# Walking an antibody across a helix and strand site on an MmcQ/YjbR family protein

The most distinctive residue of this site is an arginine on a helix, a long, positively charged side chain with small and greasy neighbors. Any binder that settles here has to make use of it or at least accommodate it. The target is an MmcQ/YjbR family DNA-binding protein from Gemmatimonadota, and the binder is an antibody Fv, with heavy chain H: and light chain L:. Structures and outcomes alike are computed, not measured, so every statement about binding is a prediction. Residues are numbered sequentially along each chain shown.

Target: MSAADLPADAGPPADRNALDRVRAICLSLPEAFEQAAWGEPTFRVRKKIFAMHASAGTHHGRGRDGLWCAAPVGVQQMLVRARPDAYFIPPYVGVKGWIGIHIDAVDDAELRGLIIQSYCRIAPRKLQALVED

Starting design: VH: EVQLQESGPSLVKPSQTLSLTCSVTGDSITSGAWSWIRKFPGNKLEYMGYIYYDGSTFYHPSLKSRISITRDTSKNQHYLQLSSVTTEDTATYYCANYYSDYWGEGTLVTVSA VL: DIVLTQSPATLSVTPGDSVSLSCRASQSVSFALHWYQQKSHESPRLLIKYRKALVSGIPSRFSGSGSGTDFTLSINSVETEDFGMYFCQQRYTLLLTFGGGTKLEIK

The arginine is R23 of the target. In the starting model, H:Y52 lies against it, while H:Y53 contacts the strand residues E34, Q35 and A36 and hydrogen-bonds to E34. H:Y98 rests on L27, and H:Y99 hydrogen-bonds to the backbone of A32. On the light chain, L:F31 covers L29, I116 and V131, and L:Y50 spans S28, L29, P30 and L130. L:R51 forms a salt bridge with D133, L:Y92 meets R112, and L:L94 sits on D20 and A24. This is the first working design, and each mutation below is made on whichever design holds that place at the time.

1. The first design carries H:Y52H/L:L94Y. It ranks lower than the working design, which stays in place. H:Y52 had covered R23 and L:L94 had covered D20 and A24; the model of the variant is too uncertain to show what replaces either contact. One plausible reason is that histidine offers less aromatic surface to R23 than tyrosine, but the pair was tested together, so neither mutation can be blamed alone.

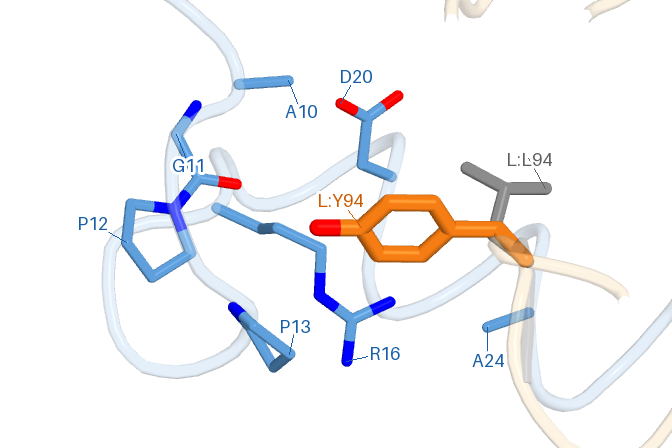
L:L94Y laid onto the earlier design's pose, with the old side chain gray, the new one orange and target residues including D20 and A24 blue. These views use one predicted model apiece and draw its polar contacts as dashes; a bond that most other predictions lack is treated as absent in the text.

2. Next comes H:Y53K/H:G55M/H:S56T/L:R91F, which is predicted to be deleterious; the working design is unchanged. H:Y53 had given both a hydrogen bond and broad contact along E34, Q35 and A36. The other three positions had offered little: H:S56 and L:R91 only grazed R23 and S28, and H:G55 had no steady contact. Lysine could still attract the acidic E34, but it lacks tyrosine's aromatic ring, which may be part of the cost. With four changes at once, that remains a guess.

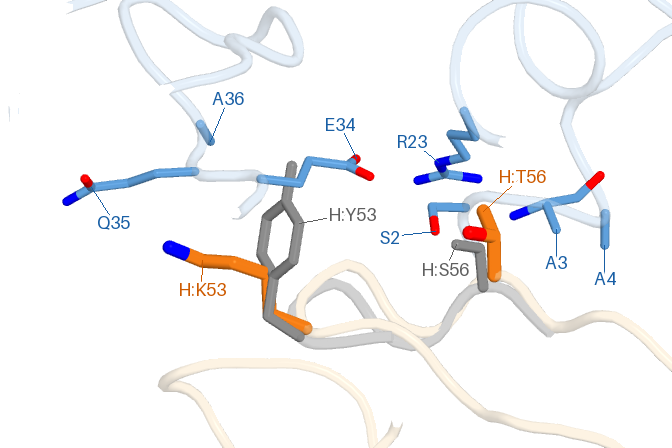
H:Y53K and H:S56T laid onto the earlier design's pose, near target residues R23, E34, Q35 and A36.

3. The third design combines H:D54E/H:S56N/L:R51L/L:L94A. It is computed to be unfavorable, and the working design carries on. The clearest change is at L:R51, whose side chain had paired with D133 and hydrogen-bonded to the backbone of L130 and E132. Leucine has no charge and cannot form that salt bridge, a likely contributor to the loss. Alanine at L:94 also leaves less side chain to cover D20 and A24, and the two heavy-chain positions had touched R23 only lightly.

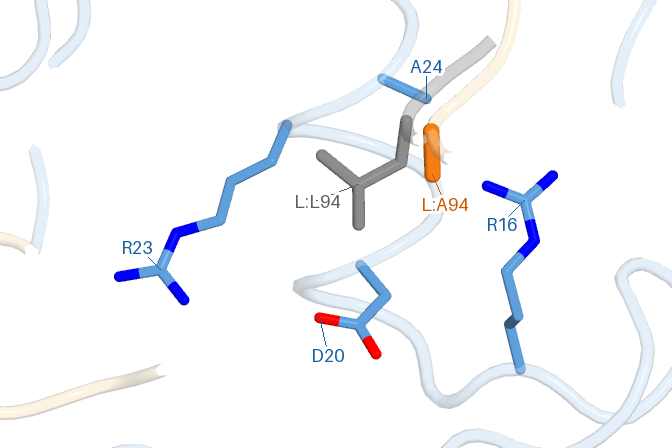
L:L94A laid onto the earlier design's pose, near target residues D20, R23 and A24.

4. H:S56I/H:T57I alters two neighbors in CDR-H2. The pair is expected to hurt binding, so the working design remains. Before the change, H:S56 had slight contact with R23 and H:T57 had no steady contact at all. Isoleucine is bulkier and nonpolar, and it offers nothing to a charged arginine, which may explain some of the result. No reliable new contacts can be read from the model.

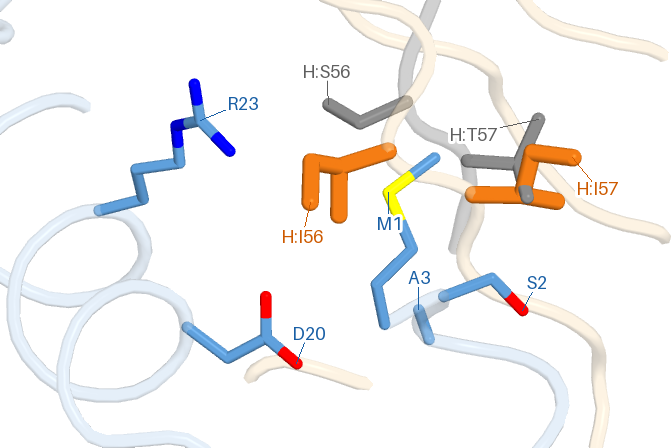
H:S56I and H:T57I, shown with target residues including D20 and R23.

5. Now H:A33F/L:L94Q is tried, and it too ranks lower than the working design, which is kept. H:A33 had no steady contact with the target, so its part in the outcome cannot be read from the interface. L:L94 had been a greasy contact for D20 and A24. Glutamine is of similar length but polar, and may be a poorer match for A24.

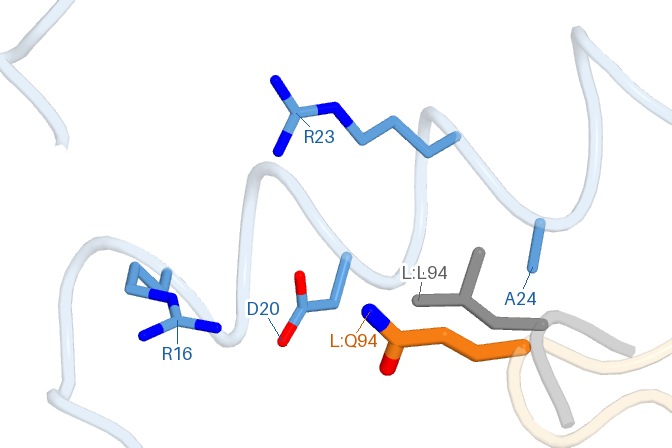
L:L94Q, shown with target residues R16, D20, R23 and A24.

6. With H:G55N/L:L94M, the light-chain position receives another nonpolar side chain. The design is predicted to destabilize the complex, and the working design does not move. Methionine keeps the greasy character of leucine, so polarity cannot be the explanation here. H:G55 had no steady contact to lose, and the variant's pose is not trustworthy enough to compare. The contacts leave this result unexplained.

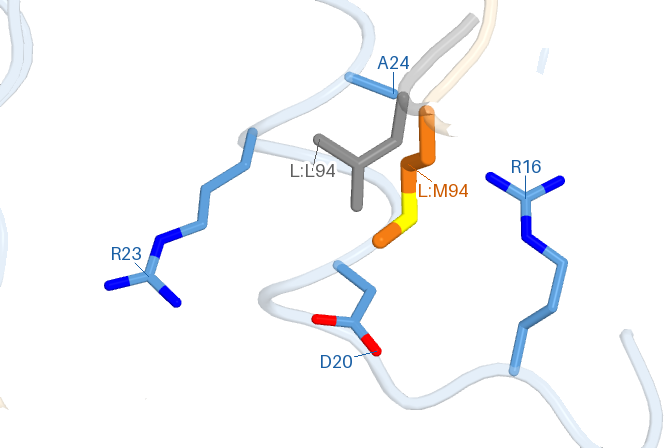
L:L94M, shown with target residues R16, D20, R23 and A24.

7. H:S56I/H:Y99L returns to isoleucine at H:56 and adds a change in CDR-H3. It is predicted to be deleterious, and the working design holds. The side chain of H:Y99 had hydrogen-bonded to the backbone of A32. Leucine cannot make a side-chain hydrogen bond, so that link is necessarily gone, probably at some cost. H:S56I had also been part of an unfavorable pair earlier, so the blame may be shared.

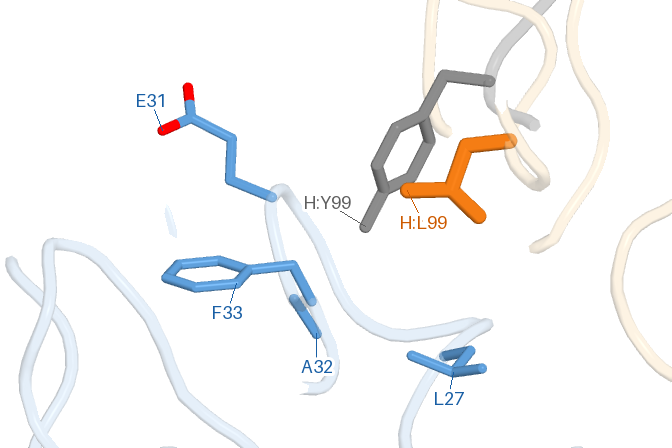
H:Y99L, shown with target residues L27, E31, A32 and F33.

8. H:Y52W/L:R91S revisits the position facing R23. The design is predicted to be beneficial and becomes the new working design. H:W52 keeps the contact with R23, extends to L27 and adds a hydrogen bond to E34. L:S91 touches A24 and S28 only lightly, much as L:R91 had touched S28, and L:L94 now reaches R23 as well. Tryptophan's larger aromatic surface plausibly accounts for the wider contact, though L:R91S was not tested separately.

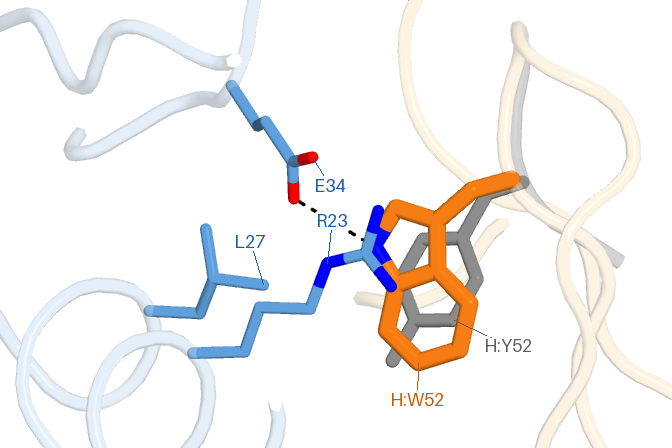
H:Y52W, shown with target residues R23, L27 and E34.

9. On this new background comes H:F58Y/L:R51L/L:S91L/L:Y92P. It ranks much lower, and the working design is retained. L:Y92 had contacted R112 with its ring and hydrogen-bonded to it through both side chain and backbone. L:R51 had held the backbone of L130. Proline has no aromatic ring and leucine has no charge, so both anchors are probably weakened. H:F58 and L:S91 had made only faint contacts, and the four effects cannot be separated.

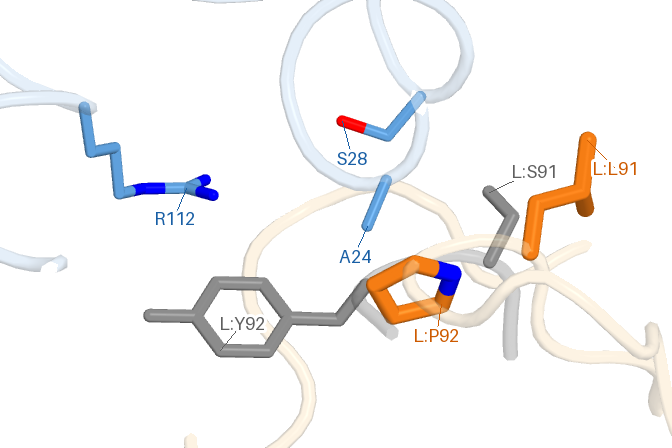
L:Y92P and L:S91L, shown with target residues A24, S28 and R112.

10. H:Y53F/L:Y92S changes one tyrosine in each chain. The pair is computed to be strongly unfavorable, leaving the working design as it was. Phenylalanine keeps the ring at H:53 but lacks the hydroxyl, so the side-chain hydrogen bond to E34 cannot survive. Serine at L:92 keeps a hydroxyl but loses the ring that lay against R112. Either loss could matter, and this design does not say which matters more.

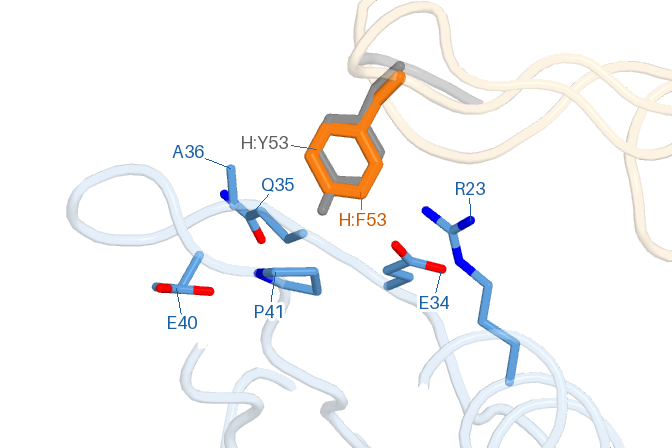
H:Y53F laid onto the earlier design's pose, near target residues R23, E34, Q35 and A36.

11. L:Y92F/L:L96M takes the opposite route at L:92, keeping the ring and dropping the hydroxyl. It is predicted to stabilize the complex by a wide margin and becomes the working design. L:F92 still lies against R112 and still hydrogen-bonds to it through its backbone; only the side-chain hydrogen bond is gone. L:L94 also loses its contact with R23. L:M96, like the leucine before it, has no steady contact. The ring therefore appears to matter more than the hydroxyl at L:92, but the contacts do not explain so large a gain, and L:L96M may contribute.

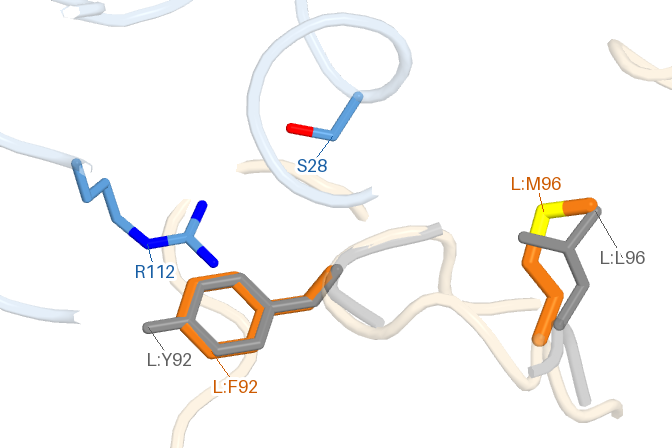
L:Y92F and L:L96M, shown with target residues S28 and R112.

12. H:T57R/H:Y98F/L:A32P/L:T93S spreads four mutations over both chains. Together they are expected to help, and this is the next working design. H:F98 keeps its place on L27, where a nonpolar ring suits a nonpolar side chain, and L:P32 gains contact with S28. There are losses too: the backbone hydrogen bond from H:57 to R16, the one from L:F92 to R112, and the faint touch of L:93 on A24. No single mutation can be given the credit.

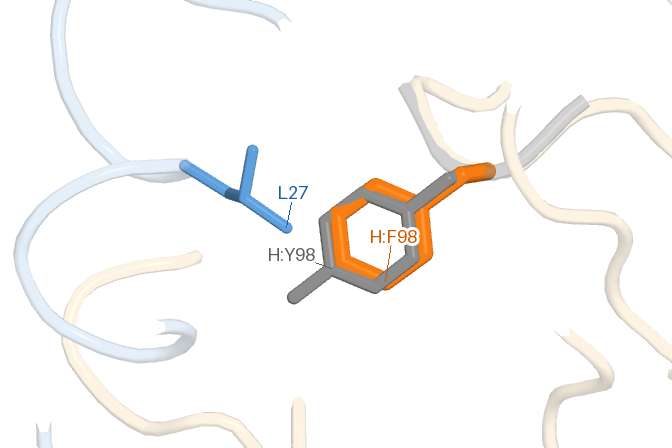
H:Y98F, shown with target residue L27.

13. H:Y53P/H:D54N changes the tip of CDR-H2. The design ranks lower, and the working design stays. Here the model is clear enough to compare, and the pose shifts. H:N54 gains a hydrogen bond to R23, but H:P53 touches only E34, losing the hydrogen bond to it and the contact with A36. H:W52 loses its own hydrogen bond to E34. The new link to R23 apparently does not repay what is lost around E34.

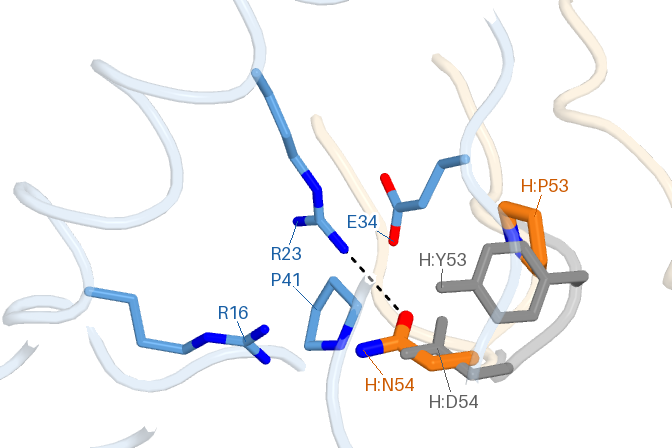
H:Y53P and H:D54N, with the old binder laid onto the new pose, near target residues R16, R23, E34 and P41.

14. H:W52Y/H:S56T/L:S30V/L:S91T puts tyrosine back at H:52 alongside three other changes. It is predicted to be highly deleterious, and the working design is unchanged. H:W52 had covered R23 and L27 and hydrogen-bonded to E34, while H:S56 had hydrogen-bonded to R23. Tyrosine's smaller aromatic surface may give up part of that coverage. L:S30 had no steady contact, L:S91 had only a light one, and the combination hides each share.

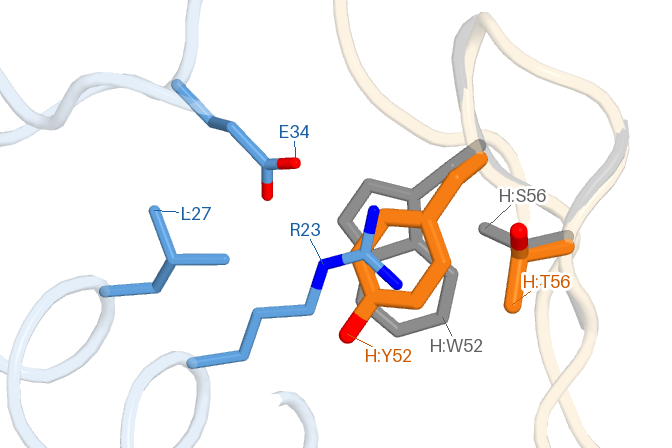
H:W52Y and H:S56T laid onto the earlier design's pose, near target residues R23, L27 and E34.

The best design overall is therefore the one from paragraph 12, which is predicted to bind far better than the start.

Final design: VH: EVQLQESGPSLVKPSQTLSLTCSVTGDSITSGAWSWIRKFPGNKLEYMGYIWYDGSRFYHPSLKSRISITRDTSKNQHYLQLSSVTTEDTATYYCANFYSDYWGEGTLVTVSA VL: DIVLTQSPATLSVTPGDSVSLSCRASQSVSFPLHWYQQKSHESPRLLIKYRKALVSGIPSRFSGSGSGTDFTLSINSVETEDFGMYFCQQSFSLLMTFGGGTKLEIK

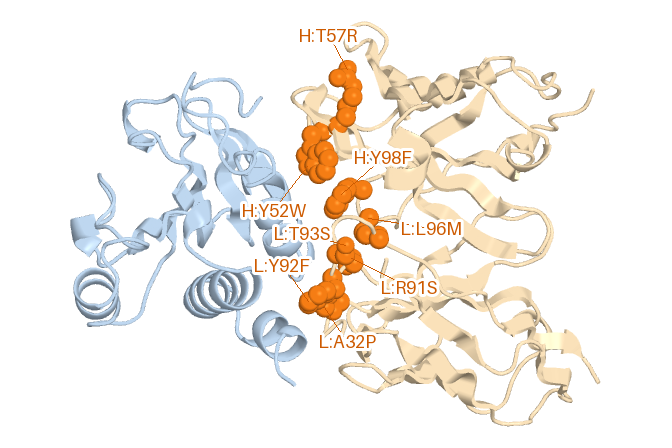
The whole final complex, with the target pale blue, the binder pale orange and the side chains that differ from the start as orange spheres.

What does this target want from a binder? Around R23, the predictions favor a large aromatic at H:52. Tryptophan also reaches L27 and E34, and the designs with histidine or a return to tyrosine rank lower. H:53 is best left as tyrosine, which pairs a ring with a hydrogen bond to E34; lysine, phenylalanine and proline all appear in losing designs. Serine is favored at H:56, where isoleucine, threonine and asparagine never appear in a winner.

Against R112, L:92 calls for an aromatic ring, and phenylalanine serves even without tyrosine's hydroxyl. L:R51 should keep its positive charge for D133, since both designs with leucine there lose. L:L94 is best kept too: tyrosine, alanine, glutamine and methionine all accompany lower ranks, although the contacts do not show why methionine fails. H:Y99 supplies a hydrogen bond to the backbone of A32 that leucine cannot replace, and H:98 accepts phenylalanine against L27. L:F31 and L:Y50 cover the greasy patch around L29 and L130, but they were never varied, so their importance is only inferred.

The things to avoid are greasy replacements for side chains that pair with charge, and the loss of aromatic rings beside the arginines. Most of these mutations were tested in company, so each lesson is a lean in the predictions, to be checked one mutation at a time.